Student: The target is a glutaredoxin family protein from Solirubrobacterales: MTSVVTLYGRHGCHLCEEAKTALLEICRRGARFELEEVDIEGDEQLQRTMLELIPVIDVNGRRVCELIFDMDAVLAGLDTVSA

The starting design is a 94-residue minibinder: NNDFLEERFYSPRYAADVRERLRELFNRIYEDPRYRAIIEPKRPELEEIRRELERVSRERLSPRERIRRYARIAKKLLRIMRVLRPKLEEILNQ

The predicted pose of the binder on its target:
């Protein structure tokens, strides 16, 4: 069972780039998940609902972070088996 | 372990970017005419958030403590934003 971590962001979002860097480092250090990146500029509805929130991180479809990267929240999401 | 993340995640530059984003979000909630009536029940909390944001920017804090403080502010603002978003959409649809 492989978890999926989804990062919502856009081009030019510095906080989004820092969140991605942190997620890749967590993966490099042994956390097992696939990283999916979603560019909200490619979907008008996502842009309307998420522009103020990015970077947004979901783990297995569950929201764990908005705006500020929280490593503990991501790790806790990964410890929770998806229902 | 955390040395790479400490350097990027708790840097003065990252903290400044976070502060700027929080001020932008706060102003959008507080100054948007569409939210004026909706934010009134939350005005005391919003005023406290504004004061805390100013305090964090002025206090001498370790990088980790500063980001932790901003994260709490962000959580409060985004919770308020989540409450406001459906009401704003309802107003616009009428």
């Amino acid at each position: 069972m492989t978890s999926v971590v989804t990062l919502y962001g856009r081009h030019g979002c510095h906080l989004c780039e820092e969140a991605k860097t942190a997620l890749l480092e967590i993966c490099r250090r042994g956390a097992r998940f696939e990283l999916e990146e979603v560019d909200i500029e490619g979907d008008e509805q996502l842009q309307r609902t998420m522009l103020e929130l990015i970077p947004v991180i979901d783990v297995n479809g569950r929201r764990v972070c908005e705006l500020i990267f929280d490593m503990d929240a991501v790790l806790a999401g990964l410890d929770t088996v998806s229902a | 372990n955390n040395d790479f993340l400490e350097e990027r995640f708790y840097s003065p530059r990252y903290a400044a970017d976070v502060r700027e984003r929080l001020r932008e979000l706060f102003n959008r909630i507080y100054e948007d005419p569409r939210y004026r009536a909706i934010i009134e029940p939350k005005r005391p909390e919003l005023e406290e958030i504004r004061r805390e944001l100013e305090r964090v920017s002025r206090e001498r804090l370790s990088p980790r403590e500063r980001i932790r403080r901003y994260a709490r502010i962000a959580k409060k603002l985004l919770r308020i934003m989540r409450v406001l978003r459906p009401k704003l959409e309802e107003i616009l649809n009428q």

Where do they meet?

Tutor: Every structure and outcome here is predicted, not measured. The binder's opening loop lies along target T21, A22, E25, R29, F69 and M71. Helix 1 covers target H14, L15, L67 and I68, while arginines in helices 1 and 3 pair with target E52 and E66.

Student: Loop residue F9 rests on target F69, and L78 in helix 3 on target E66. Is F9→N + L78→M neutral for binding?

Tutor: Yes, it is predicted to be neutral, so the baseline stays. N9 only grazes the target, and M78 shifts to target L53. New contacts elsewhere may offset the lost aromatic packing.

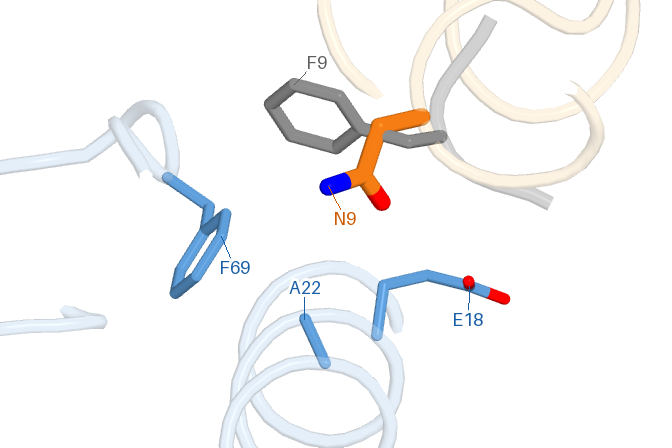
F9→N beside target E18, A22 and F69, with the old side chain gray, the new one orange and target residues blue. Only one of the repeated predictions is pictured each time, with dashes for its possible hydrogen bonds; the text follows the consensus of the predictions, so the two can differ.

Student: Evaluate A37→M + L78→I + M81→L. A37 in helix 2 has no steady contact; in helix 3, L78 meets target E66 and M81 skims target E52.

Tutor: It probably matches the baseline. I78 adds target L53, L81 settles against target E52 and M37 stays free, with no evident net benefit.

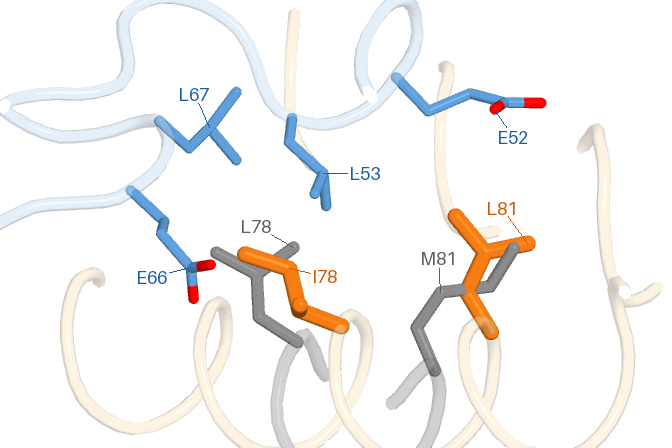
L78→I + M81→L near target E52, L53, E66 and L67.

Student: D17 in helix 1 hydrogen-bonds to target H14, and L78 touches target E66. Would you expect D17→A + L78→I to destabilise the complex?

Tutor: No, predicted stability stays about the same. A17 loses the hydrogen bond and I78 moves to target L53. That bond may be worth little in competition with water.

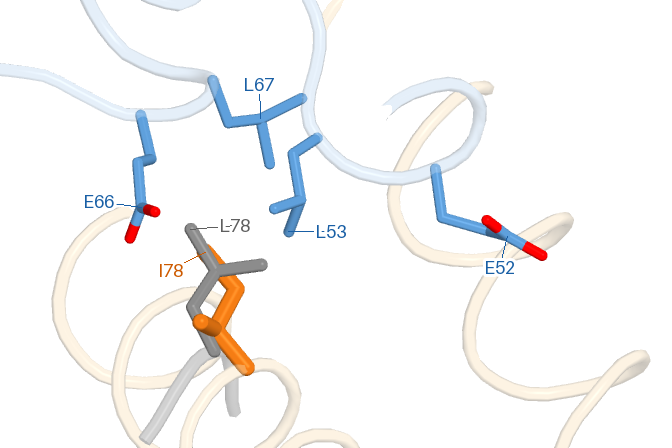
L78→I near target E52, L53, E66 and L67.

Student: Is N2→L + R21→K + L25→F tighter or looser? Loop residue N2 brushes target R29 and M71. In helix 1, R21 lies on target L15 and L67 and bonds to the target's I54 backbone, while L25 meets target E52.

Tutor: Neither; predicted affinity matches the baseline. L2 reaches target M71, and F25 target L53. K21 bonds to the target's E52 backbone but approaches target R10, so repulsion may cancel any gain.

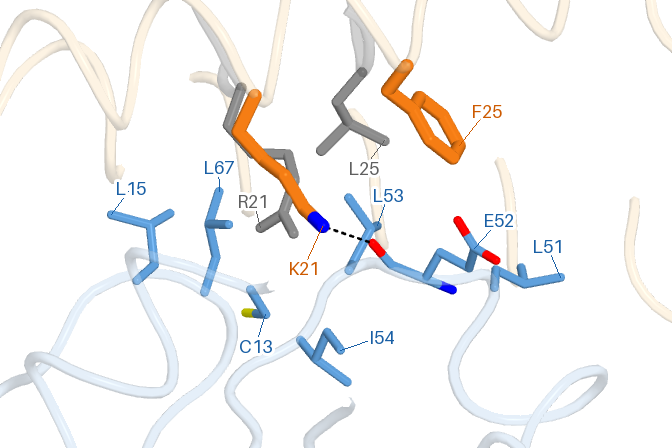
R21→K + L25→F among target L15, E52, L53, I54 and L67.

Student: In the loop, F4 contacts target T21 and E25, and F9 target F69; Y70 in helix 3 grazes target I68. Is F4→W + F9→S + Y70→R neutral?

Tutor: No, it is predicted to be severely detrimental. The binder cannot be placed reliably, so contacts offer no explanation. Making two aromatic positions polar may harm the fold or interface, but no single mutation can be blamed.

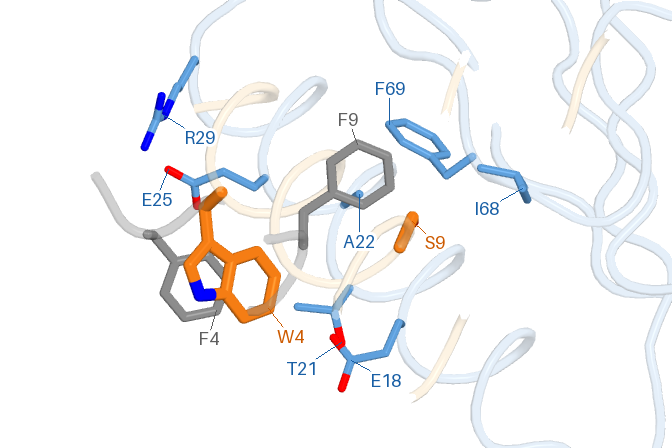
F4→W + F9→S laid onto the earlier design's pose, near target T21, A22, E25 and F69.

Student: How does D17→A + K75→R + L78→I compare? D17 bonds to target H14, L78 meets target E66, and K75 in helix 3 has no lasting partner.

Tutor: It probably matches the baseline. A17 gives up the bond, R75 stays unengaged, and I78 spans target L53 and E66. Again the aspartate looks dispensable.

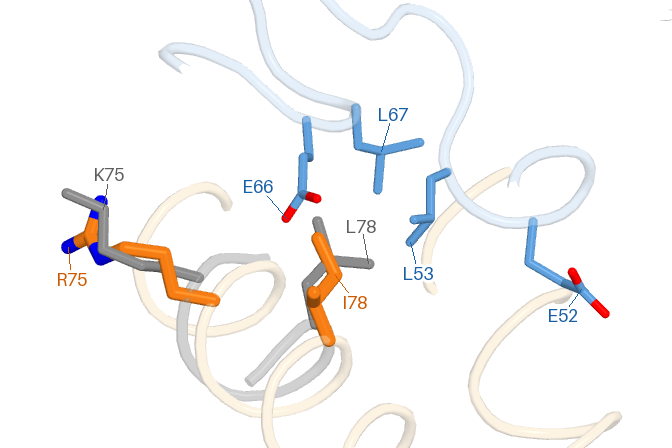
K75→R + L78→I with target E52, L53, E66 and L67.

Student: Loop residue L5 sits against target A22, E25 and M71. Would L5→F destabilise the complex?

Tutor: No, the modelled complex is stabilised, and this becomes the baseline. F5 keeps those partners and adds target I26 and R29, so the larger ring plausibly covers the patch better. Binder Y14 also gains a hydrogen bond to the target's F69 backbone.

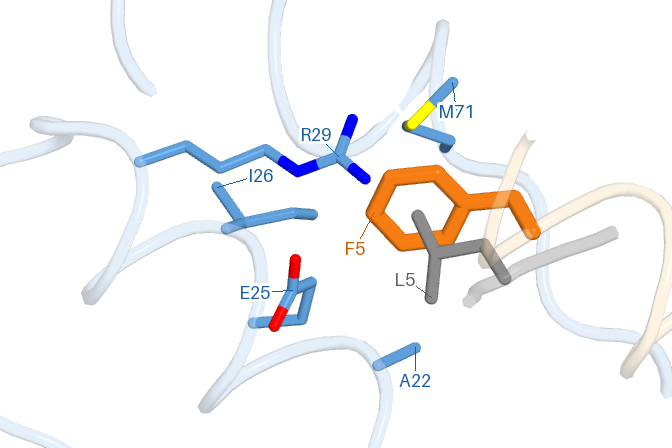
L5→F against target A22, E25, I26, R29 and M71.

Student: Loop residue R8 forms a salt bridge with target E18. In helix 1, R13 skims target H14, and Y14 touches target L15 besides making that backbone bond. Is R8→K + R13→L + Y14→M tighter or looser?

Tutor: Looser, by prediction. K8 hardly reaches target E18, L13 has no partner, and M14 lies on target E18 instead. Losing the salt bridge and the tyrosine's contacts together is a likely cause.

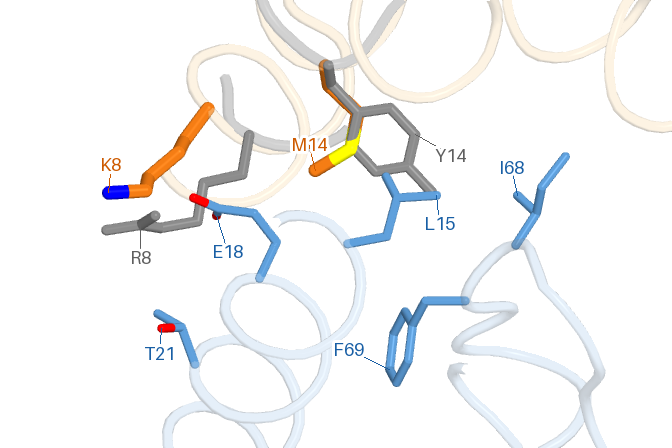
R8→K + Y14→M near target L15, E18, T21 and F69.

Student: D17 now contacts target L15 as well as bonding to target H14. Is D17→A alone neutral?

Tutor: Yes, it is predicted to be. A17 merely brushes target L15, and binder R28 loses its salt bridge to target E52. Neither polar link seems essential here.

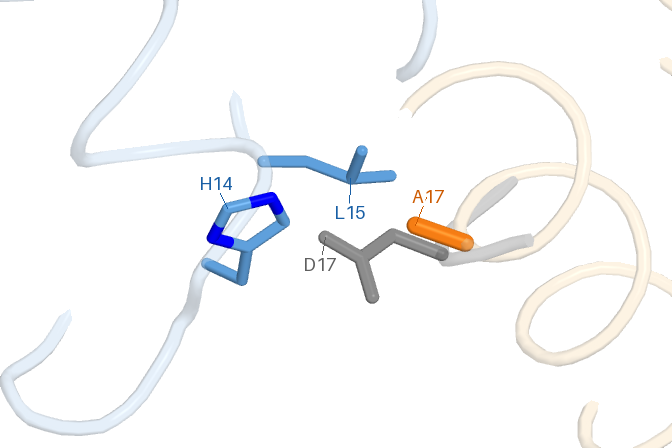
D17→A beside target H14 and L15.

Student: Evaluate F9→M + L92→R. F9 lies against target E18, A22 and F69, while L92 in helix 3 makes no steady contact.

Tutor: It probably outperforms the baseline, and both mutations carry forward. M9 keeps the same partners, and R92 forms a salt bridge with target E52. That charge pair is a plausible reason, though neither mutation is seen alone.

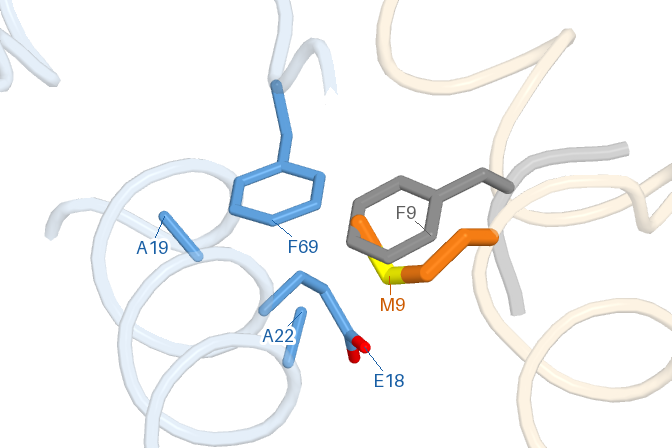
F9→M against target E18, A19, A22 and F69.

Student: The backbone of loop residue N1 bonds to target R29, and F5 covers target A22, E25, R29 and M71. Would N1→S + F5→L destabilise the complex?

Tutor: No, computed stability is about unchanged. S1 lets go, and L5 keeps all but target M71. F5 no longer reaches target I26 in this baseline, which may explain why leucine suffices.

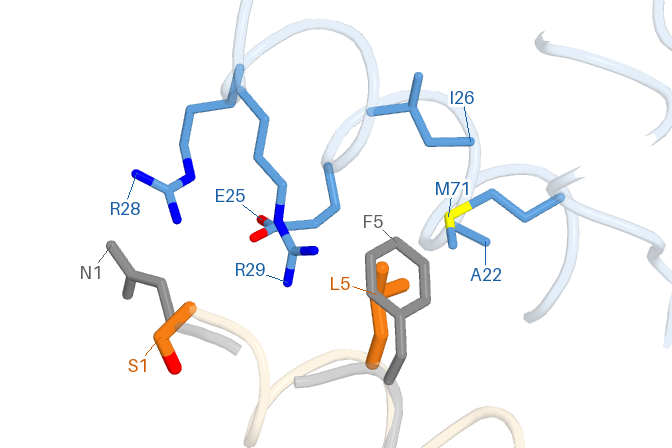
N1→S + F5→L near target A22, E25, I26, R29 and M71.

Student: R8 pairs with target E18, D17 now only grazes target L15, and Y35 in helix 2 has no steady partner. Is R8→P + D17→A + Y35→W tighter or looser?

Tutor: Tighter in the prediction, making it the new baseline. P8 rests on target A22, A17 on target L15, and W35 both packs against and hydrogen-bonds to target E52. Binder R13 takes over the bridge to target E18, while F4 loses packing. Tryptophan's reach or proline's stiffness may help, but the credit cannot be divided.

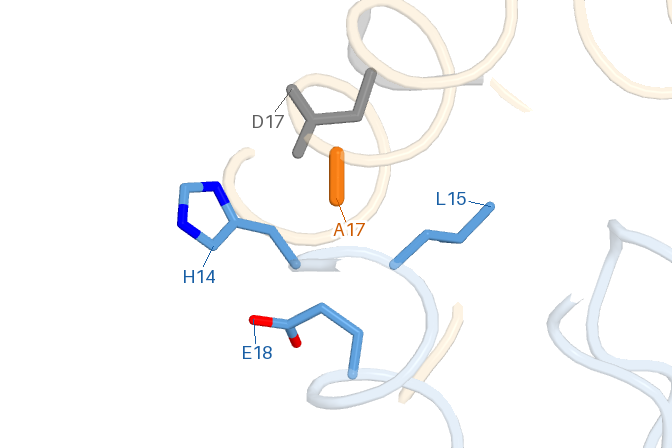
D17→A beside target H14, L15 and E18.

Student: L78 now touches target E66 and L67. Is L78→I alone neutral?

Tutor: No, here it is predicted to be detrimental. I78 keeps both partners and adds target L53, so local contacts don't explain it. Farther away, R13 loses target E18 and P8 loses target A22. Since earlier variants tolerate isoleucine, this baseline's arrangement may be more sensitive to its shape.

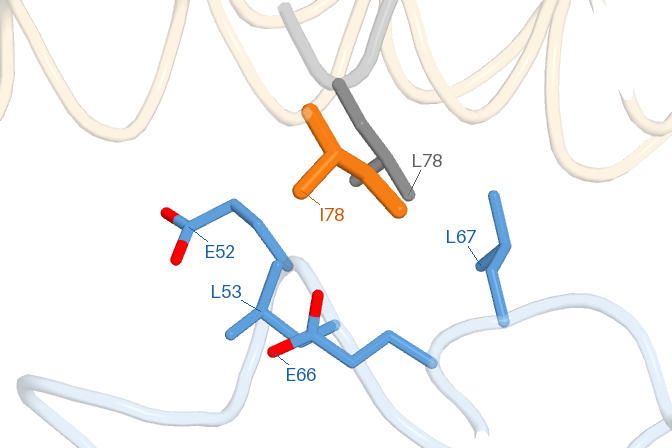
L78→I among target E52, L53, E66 and L67.

Student: Evaluate F5→L + E7→R + A17→D. In the loop, F5 now just brushes target R29 and E7 lies on target M71; A17 meets target L15.

Tutor: It probably underperforms the baseline. L5 picks up target M71 as R7 disengages. D17 sits close to target E18, which loses its bridge to R13. Repulsion may make aspartate costly now that R13 uses that partner.

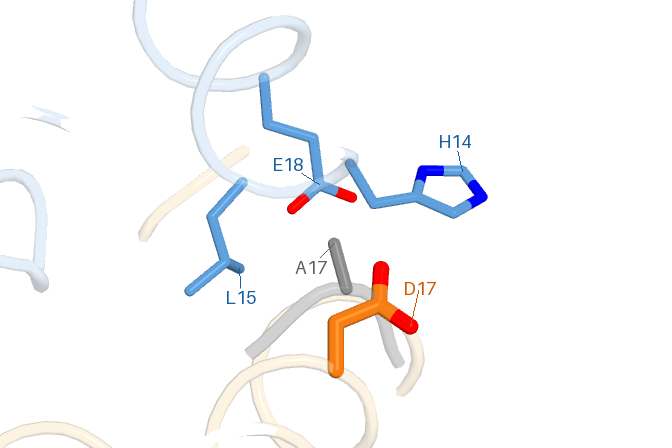
A17→D near target H14, L15 and E18.

Student: Would E7→S + A17→D + L25→A destabilise the complex? E7 contacts target M71, A17 target L15, and L25 target E52 and L67.

Tutor: Yes, the modelled complex is strongly destabilised. S7 and A25 lose contact, D17 again nears target E18, and R13's bridge goes. Stripping away leucine's nonpolar packing may explain the larger drop, though that mutation isn't isolated.

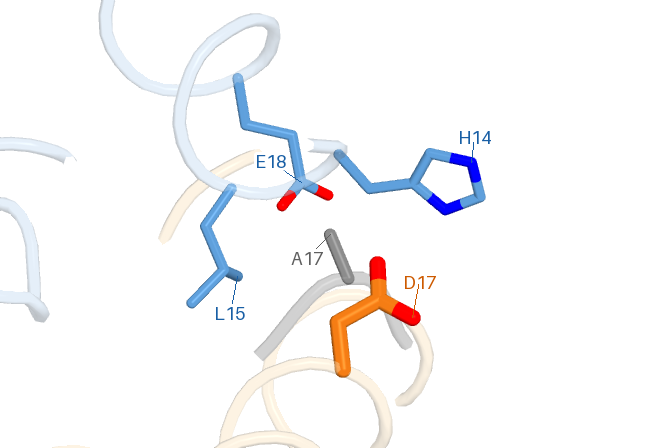
A17→D with target H14, L15 and E18.

Student: F5 skims target R29, and L78 lies on target E66 and L67. Is F5→L + L78→I tighter or looser?

Tutor: It is predicted to be looser. L5 meets target M71, and I78 trades target E66 for L53. Binder P8, R13 and Y14 each lose some packing. Isoleucine alone already hurts this baseline, so it could account for the result.

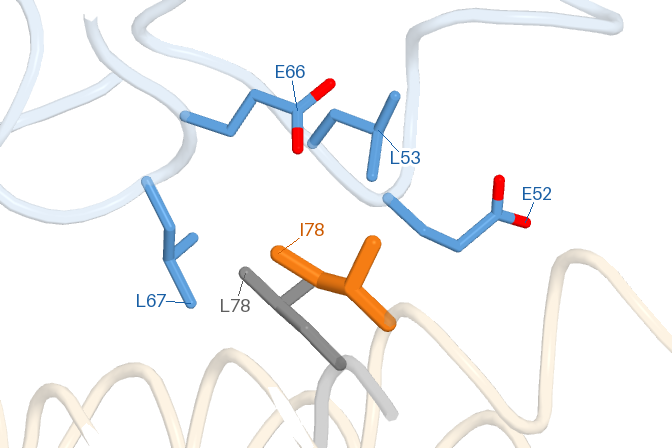
L78→I beside target E52, L53, E66 and L67.

Student: Is F5→L + P8→R + L25→I neutral? F5 grazes target R29, P8 touches target A22, and L25 target E52 and L67.

Tutor: No, it is expected to be detrimental. L5 lies on target A22, E25 and R29, and I25 keeps leucine's partners. R8 reclaims target E18 from R13, and Y14 loses its packing with target F69. The loop seems to return to its earlier arrangement, perhaps at helix 1's expense.

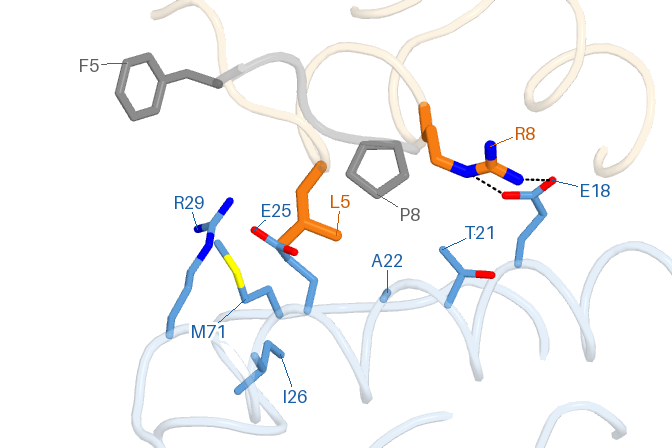
F5→L + P8→R, with the old binder laid onto the new pose, near target E18, T21, A22, E25 and R29.

Student: Which design comes out best?

Tutor: The one carrying L5→F + R8→P + F9→M + D17→A + Y35→W + L92→R, predicted to bind far better than the start, with a confidently modelled interface: NNDFFEEPMYSPRYAAAVRERLRELFNRIYEDPRWRAIIEPKRPELEEIRRELERVSRERLSPRERIRRYARIAKKLLRIMRVLRPKLEEIRNQ

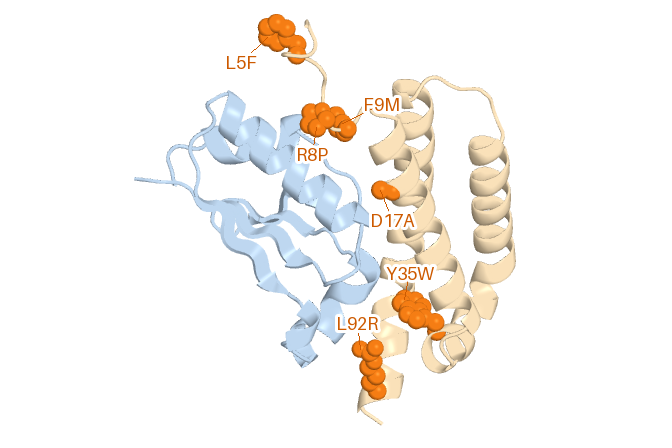
The final complex, with the target pale blue, the binder pale orange and side chains that differ from the start as orange spheres.

Student: So what does this target want from a binder?

Tutor: The predictions favor nonpolar packing over target L15, L67, I68 and F69, supplied by binder M9, Y14, A17, V18, L25 and L78. Y14 and R21 add hydrogen bonds to the target's backbone. Around that patch they favor complementary polar partners: R13 for target E18, W35 and R85 for target E52, E24 for target R10, and E89 for target R48.

Some contacts depend on context. F5 helps at first but ends up scarcely engaged, and R92 finishes beside the like-charged target R48 instead of bridging to target E52.

In the final arrangement, the predictions favor keeping proline at binder position 8, tyrosine at 14, a small uncharged residue at 17, and leucine at 25 and 78. They argue against isoleucine at 78 and, from combined mutations only, against an acid at 17, alanine at 25, or making 9 and 70 polar together.